# Reading a Protein Interface: A Minibinder Against TsaE

The surface covered here lies on the tRNA threonylcarbamoyladenosine biosynthesis protein TsaE from Pseudogracilibacillus, and it mixes exposed aromatic rings with charged groups. Phe62, Tyr80 and Trp105 of the target, all in loops, offered broad nonpolar faces. Around them sat acidic Asp35 and Asp78 and basic Arg81, with Ser59 and Thr61 adding smaller polar groups. TsaE helps bacteria make a modified base found in certain tRNAs.

Target sequence: MVFQITTNNEDETKQLAFVLGKLLRRGDVLTLEGDLGAGKTTFTKGIAKGLGIKRNVTSPTFTILKQYEGTMPLYHIDAYRLEHSEEDIGFDEFIYGDGVTIIEWPMFIREYLPENIMKITIQFVEETKRTIKLELDMEREEQVQQAFEAMKEDE

The binder was a minibinder of 91 residues, and two of its helices did most of the work. In the first helix, Lys12 formed a salt bridge with the target's Asp35, Gln13 and Glu16 lay against Trp105, and Leu25 lay against Phe62. In the second, Phe45 covered Phe62, Arg48 paired with Asp78, and Glu52 reached Tyr80 and Arg81. A loop ahead of the first helix ran close to Arg81.

Starting binder: HNSHGVEGLSKKQRIELYASILENLQDLLKDAEDDKEIQSEMDAFFKRFAGESEDFREMAETYQKNKKKDVREATEDIIAMMKKLLAEAKQ

Predicted starting complex, target first:
Amino acid sequence: MVFQITTNNEDETKQLAFVLGKLLRRGDVLTLEGDLGAGKTTFTKGIAKGLGIKRNVTSPTFTILKQYEGTMPLYHIDAYRLEHSEEDIGFDEFIYGDGVTIIEWPMFIREYLPENIMKITIQFVEETKRTIKLELDMEREEQVQQAFEAMKEDE
Amino acid sequence: HNSHGVEGLSKKQRIELYASILENLQDLLKDAEDDKEIQSEMDAFFKRFAGESEDFREMAETYQKNKKKDVREATEDIIAMMKKLLAEAKQ
Repeated sequence: MVFQITTNNEDETKQLAFVLGKLLRRGDVLTLEGDLGAGKTTFTKGIAKGLGIKRNVTSPTFTILKQYEGTMPLYHIDAYRLEHSEEDIGFDEFIYGDGVTIIEWPMFIREYLPENIMKITIQFVEETKRTIKLELDMEREEQVQQAFEAMKEDE
Repeated sequence: HNSHGVEGLSKKQRIELYASILENLQDLLKDAEDDKEIQSEMDAFFKRFAGESEDFREMAETYQKNKKKDVREATEDIIAMMKKLLAEAKQ
């Protein structure tokens, strides 16, 4: 069953990502895909906040990799055109490492990814509304849903 | 080898790439502390992307010529070129 949440604005998208970030564990690998302008950076900023990262989080599109320190390390990778093995920047070090890894453009390194990764897809609906598909394990999906609903009720 | 730059992307992927690059360029100008940071990030950008198409190669050459006078203005010129590329990709 596909777990989907509709968010009505940027703040809700960030709140959902914040909830997910608080539930992440060392070694978790997430792929992040989405439509043009769908909010991938907003989602990543939410995860980073959930990990207690205080620094501004920016896209690794130019640098390939950015690293942050929170409750655990966050490795943010842009995998565009990295299917070429000679430019391997040591993905295994991050994927099988001690932190959380977020991968954009994952189709370029799909064959190097483990099968049990988390997949996040952000789809544009309209204006500020998004559909966010979360392919996690069943336990995490339930925890994210419950925490997100509880957070919205406290507003 | 030389055939798989942005021409190897689907239309959707090309739009997504150009939009991402444009957003990153705009954020760089907004958030950079000084011109040194801008130069460093722009060097990384062209190291990664100048070979992706003739358009990107031309942007790299334009940037190299113009940054000697004003790196922020040179970066704004690249932003304008990326907006044009993005608009063309959407058609």

The structures and the binding effects described below all come from computation; none was measured in a laboratory. Each design was compared with the parent, meaning the best design up to that point.

## 1. Gly5Leu

Binding with Gly5Leu was predicted to worsen, and by a large margin, so the parent was kept. Gly5 sat in the binder's leading loop, where it made only slight contact with the target's Tyr80 and Arg81. With leucine there, the modelled pose was too uncertain for its contacts to be read. A nonpolar side chain has little to offer a charged arginine, which may be part of the reason, but the contacts do not explain so large a loss.

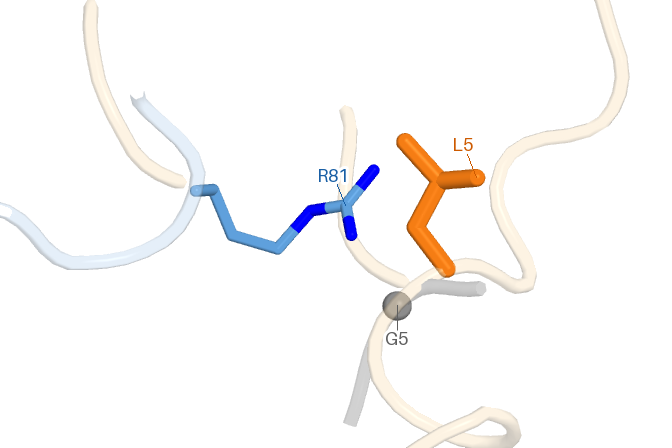
Close-up of Gly5Leu, with the old side chain in gray, the new one in orange and the target's Arg81 in blue. Throughout, dashed lines are the polar contacts of just the one model drawn; the description keeps to bonds found in a majority of the models.

## 2. Phe45Leu

Carrying Phe45Leu, the binder was predicted to form an interaction with the target that matched that of the parent, which stayed in place. Phe45, in the second helix, rested against the target's Phe62, and the leucine did the same. Both side chains are nonpolar, which probably explains why the swap was tolerated. Elsewhere, the binder's Glu52 lost its salt bridge with Arg81, with no visible cost overall.

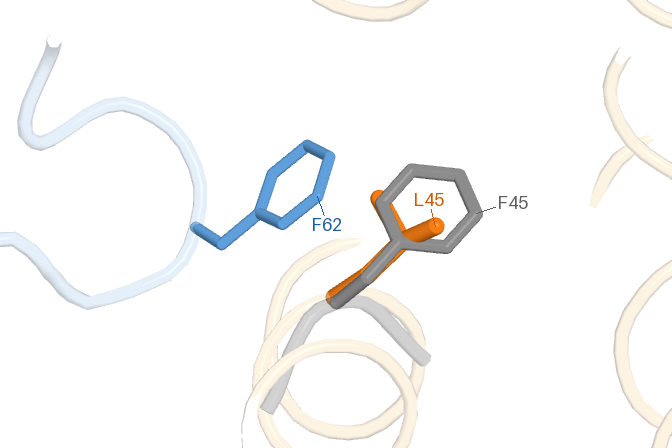
Close-up of Phe45Leu beside the target's Phe62.

## 3. Glu52Ala

The Glu52Ala variant was predicted to bind less strongly, and the parent did not change. Glu52, near the end of the second helix, hydrogen-bonded to the target's Tyr80, lay against its ring, and formed a salt bridge with Arg81. Alanine kept no lasting contact with the target. Its short, uncharged side chain can replace neither the hydrogen bond nor the charge pairing, the likely reason for the loss.

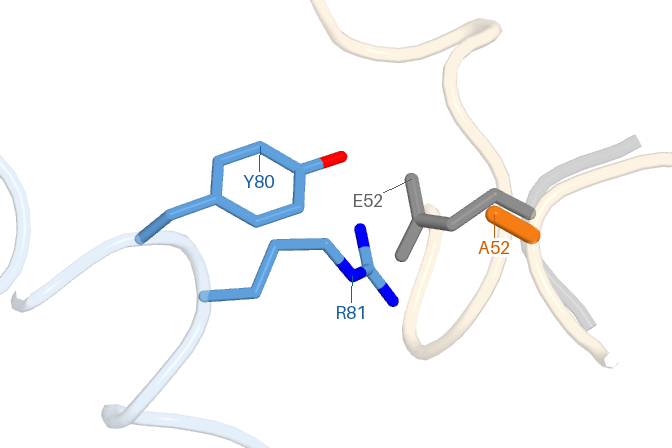
Close-up of Glu52Ala with the target's Tyr80 and Arg81.

## 4. Glu16Arg

Binding with Glu16Arg was predicted to hold, so the parent stayed. Glu16, in the first helix, lay against the target's Trp105 but also placed its negative charge near the target's Asp35, an unfavorable pairing. Arginine removed that clash of charges and still covered Trp105. On paper this looks like a gain, yet other contacts shifted too: the binder's Gln13 left Trp105, and Ser20 lost its hydrogen bond to Thr61. These losses may have offset the relief.

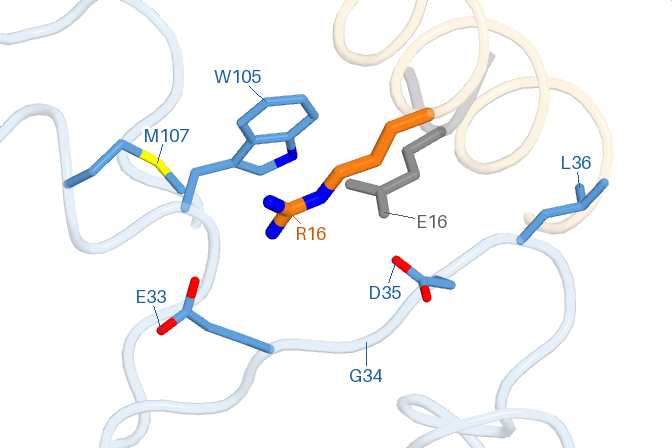
Close-up of Glu16Arg with the target's Glu33, Gly34, Asp35, Leu36, Trp105 and Met107.

## 5. Gln13Leu

Carrying Gln13Leu, the binder was predicted to form an interaction with the target that was stronger than that of the parent, and this design became the new parent. Gln13, in the first helix, had lain against the target's Trp105. Leucine touched Trp105 and Met107 only lightly, so the direct contacts do not account for the gain by themselves. One plausible reason is that a nonpolar side chain suits these two nonpolar neighbors better than glutamine's polar amide. The improvement came even though Ser20 lost its hydrogen bond to Thr61 and Glu52 its salt bridge with Arg81.

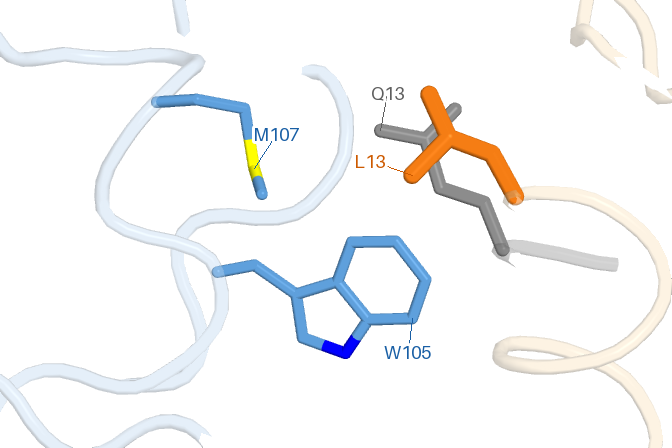
Close-up of Gln13Leu with the target's Trp105 and Met107.

## 6. Gly5Glu/Leu25Ser

The Gly5Glu/Leu25Ser variant was predicted to bind about as strongly as the parent, which was retained. In the parent, the backbone of Gly5 hydrogen-bonded to the target's Arg81; Glu5 made no lasting contact, despite carrying the opposite charge. In the first helix, Leu25 had covered the target's Phe62, while Ser25 only grazed it. The binder's Ile21 moved onto Phe62, and Asn24 exchanged its hydrogen bonds to Ser59 and Thr61 for packing against Ser59. With both mutations present, their separate effects cannot be told apart.

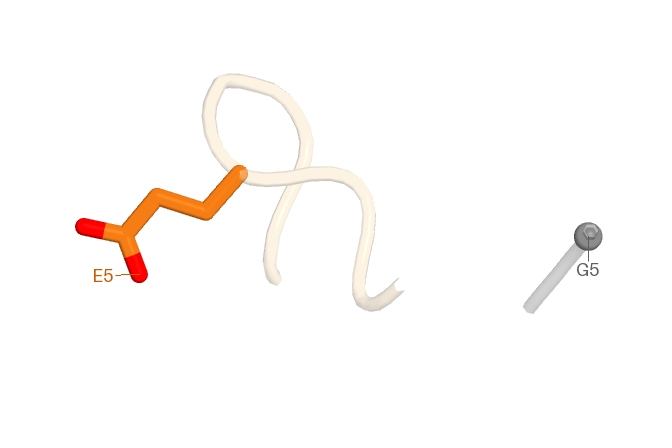
Close-up of Gly5Glu, with the old binder laid onto the new pose and no target residue close enough to be drawn.

## 7. Ser3Pro/Glu16Arg

Binding with Ser3Pro/Glu16Arg was predicted to hold, and the parent remained. Ser3, in the leading loop, had only brushed the target's Arg81, and Pro3 made no lasting contact. Arg16 now formed a salt bridge with the target's Glu33 but gave up the packing that Glu16 had made against Trp105. One interaction may have paid for the other. As in design 4, reversing the charge at position 16 brought no predicted benefit.

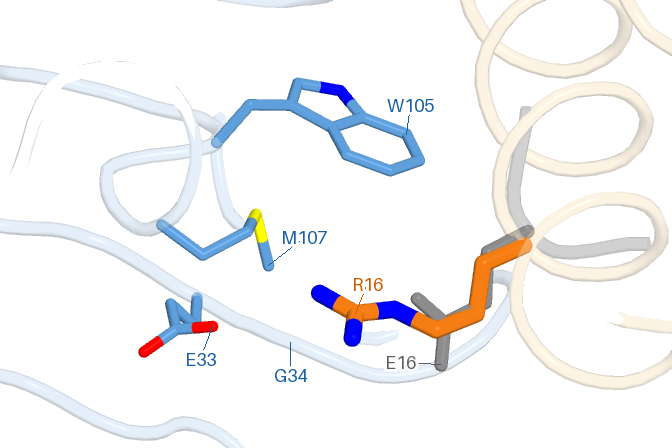
Close-up of Glu16Arg with the target's Glu33, Gly34, Trp105 and Met107.

## 8. Arg48Leu

Carrying Arg48Leu, the binder was predicted to form an interaction with the target that was much weaker than that of the parent, so the parent was kept. Arg48, in the middle of the second helix, formed a salt bridge with the target's Asp78, and its side chain hydrogen-bonded to the backbone of Thr61, Asp78 and Tyr80. With leucine, no reliable pose emerged. Leucine has neither charge nor hydrogen-bonding groups in its side chain, so it could not have filled the arginine's role, which probably explains the loss.

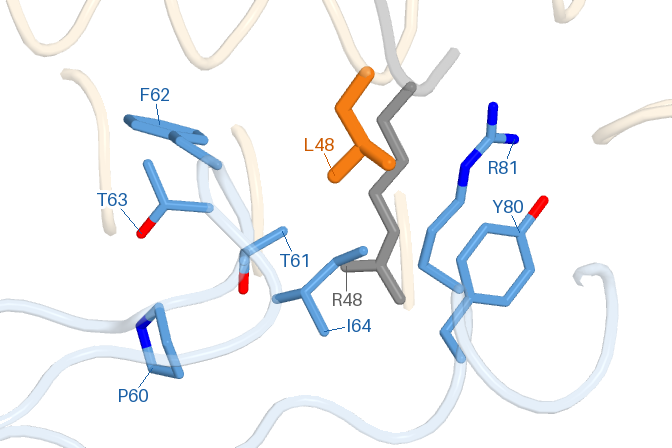
Close-up of Arg48Leu with the target's Pro60, Thr61, Phe62, Thr63, Ile64, Tyr80 and Arg81.

## 9. Ser3Pro/Leu13Glu

The Ser3Pro/Leu13Glu variant was predicted to bind less strongly, leaving the parent in place. Pro3 grazed the target's Arg81 much as Ser3 had. Leu13 had lightly touched Trp105 and Met107, and Glu13 kept only the touch on Trp105. A charged side chain suits this nonpolar patch poorly, which may explain the drop. Ser3Pro had been tolerated alongside Glu16Arg, so suspicion falls on position 13, though this design does not separate the two mutations.

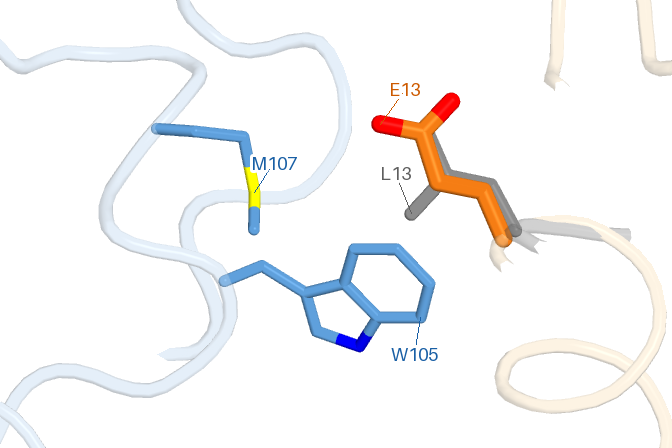
Close-up of Leu13Glu with the target's Trp105 and Met107.

## 10. Glu52Leu

Binding with Glu52Leu was predicted to worsen greatly, and the parent was unchanged. In this parent, Glu52 hydrogen-bonded to the target's Tyr80 and lay against it, without the earlier salt bridge to Arg81. The leucine version gave no pose firm enough to interpret. Leucine is larger than alanine and nonpolar, but it cannot form the hydrogen bond either. Together with design 3, this suggests that position 52 needs a polar group.

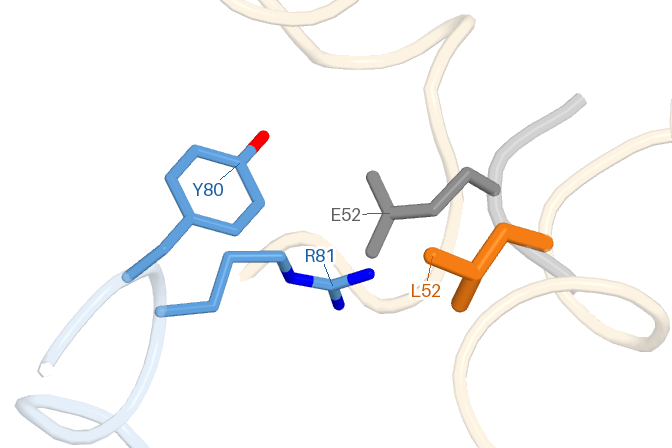
Close-up of Glu52Leu with the target's Tyr80 and Arg81.

## 11. Ile15Glu/Ser20Asp

Carrying Ile15Glu/Ser20Asp, the binder was predicted to form an interaction with the target that was stronger than that of the parent, and it became the new parent. Both positions lie in the first helix. Ile15 had made no lasting contact, and Glu15 only grazed the target's Leu36. Ser20 had barely reached Thr61, whereas Asp20 formed a salt bridge with Lys40 and a hydrogen bond with Trp105, despite lying near the like charge of Glu104. The new pairing of opposite charges may have helped, but the two mutations arrived together and the credit cannot be divided.

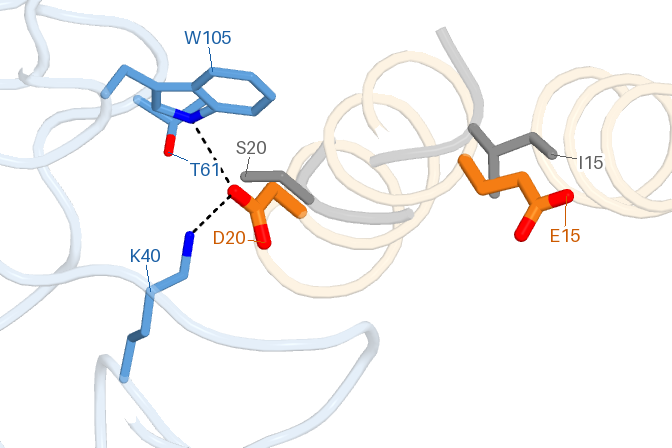
Close-up of Ser20Asp and Ile15Glu with the target's Lys40, Thr61 and Trp105.

## 12. Glu23Ser/Leu25Met

The Glu23Ser/Leu25Met variant was predicted to bind about as strongly as the parent, which was carried on. Glu23, in the first helix, had only grazed the target's Thr41, and Ser23 lost even that. Met25 covered Phe62 as Leu25 had. Exchanging one sizeable nonpolar side chain for another probably changed little there.

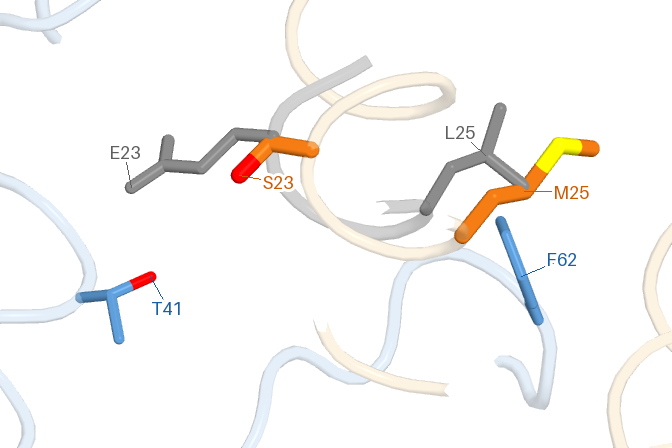
Close-up of Leu25Met and Glu23Ser with the target's Thr41 and Phe62.

## 13. Leu25Ser

Binding with Leu25Ser was predicted to improve, and this design became the new parent. Leu25 had lain against the target's Phe62, and Ser25 scarcely met it. The binder's Ile21 took up packing on Phe62, and Asn24 settled against Ser59 while losing its hydrogen bonds to Ser59 and Thr61. The smaller serine may have left room for Ile21, but with contacts both won and lost, the gain is only partly explained. The same mutation had brought no clear change beside Gly5Glu, in an earlier parent.

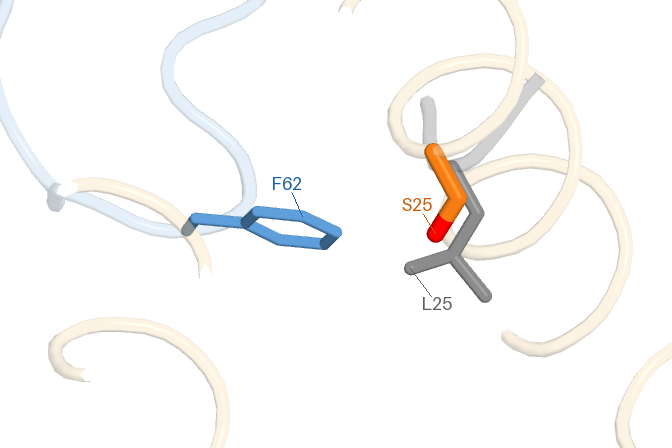
Close-up of Leu25Ser beside the target's Phe62.

## 14. Gly8Ser/Asn24Ala

Carrying Gly8Ser/Asn24Ala, the binder was predicted to form an interaction with the target that matched that of the parent, so the parent stayed. Gly8, in the leading loop, had no lasting contact, while Ser8 hydrogen-bonded to the target's Arg81. Asn24 had packed against Ser59 and Phe62, and Ala24 kept only Phe62. A small gain may have cancelled a small loss, or neither may have mattered.

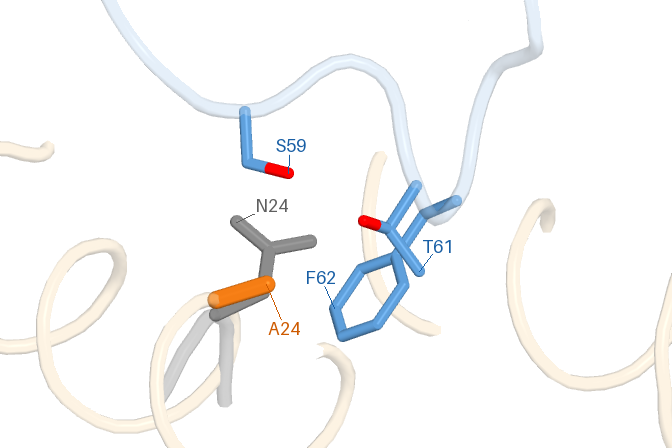
Close-up of Asn24Ala with the target's Ser59, Thr61 and Phe62.

## 15. Asp27Glu

The Asp27Glu variant was predicted to bind about as strongly as the parent, which was kept. Asp27, in the first helix, made no lasting contact. The longer glutamate, with the same charge, just reached the target's Thr41 and Lys45. Such slight contact probably added little.

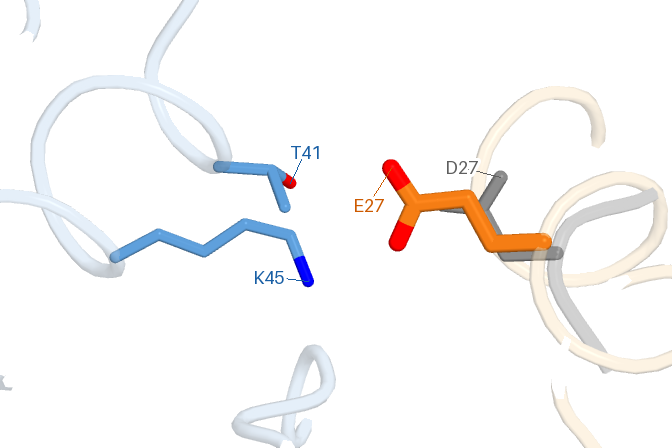
Close-up of Asp27Glu with the target's Thr41 and Lys45.

## 16. Gly8Ser/Asp70Asn

Binding with Gly8Ser/Asp70Asn was predicted to hold, and the parent stood. Ser8 again hydrogen-bonded to the target's Arg81. Asp70, in a loop, had no lasting contact with the target, and neither did Asn70. The new hydrogen bond brought no visible benefit here, as in design 14.

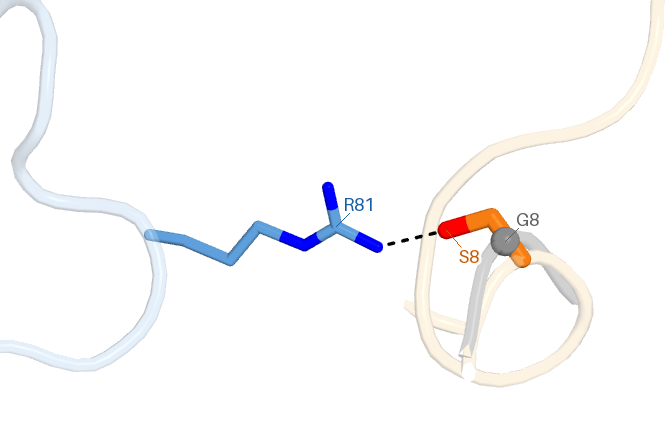
Close-up of Gly8Ser beside the target's Arg81.

## The best design

The best design was the parent set in design 13, carrying Gln13Leu/Ile15Glu/Ser20Asp/Leu25Ser. It was predicted to bind far more strongly than the starting binder.

Best binder: HNSHGVEGLSKKLREELYADILENSQDLLKDAEDDKEIQSEMDAFFKRFAGESEDFREMAETYQKNKKKDVREATEDIIAMMKKLLAEAKQ

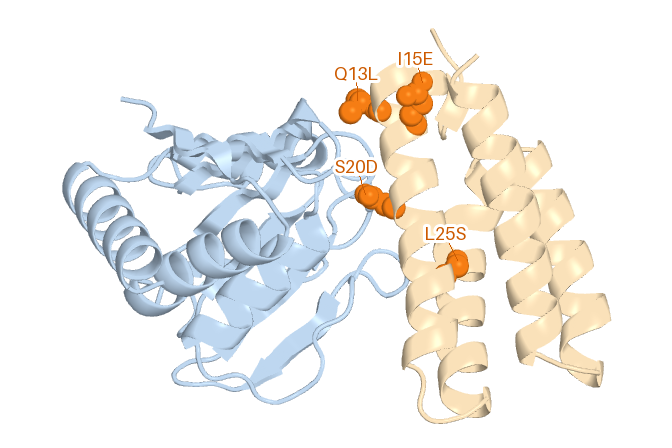
The whole final complex, with the target in pale blue, the binder in pale orange and the side chains that differ from the start as orange spheres.

## What this target wants from a binder

The predictions favor keeping Arg48 of the binder, whose charge and hydrogen bonds meet Asp78 and the nearby backbone of the target. They also favor a glutamate at position 52, facing Tyr80: alanine and leucine both lost ground, while losing only the salt bridge to Arg81 did not prevent good predictions.

Against Trp105 and Met107, position 13 favors a nonpolar side chain such as leucine; glutamate looked unfavorable, though it was tried only beside Ser3Pro. Against Phe62, position 45 accepts phenylalanine or leucine. Position 25 need not be large, since serine was predicted to do better while Ile21 covered the ring.

An aspartate at position 20, within reach of Lys40, is promising, but its benefit was not separated from that of Ile15Glu. Position 16 tolerated either charge. In the leading loop, leucine at position 5 is best avoided, and an added hydrogen bond from position 8 to Arg81 showed no clear value.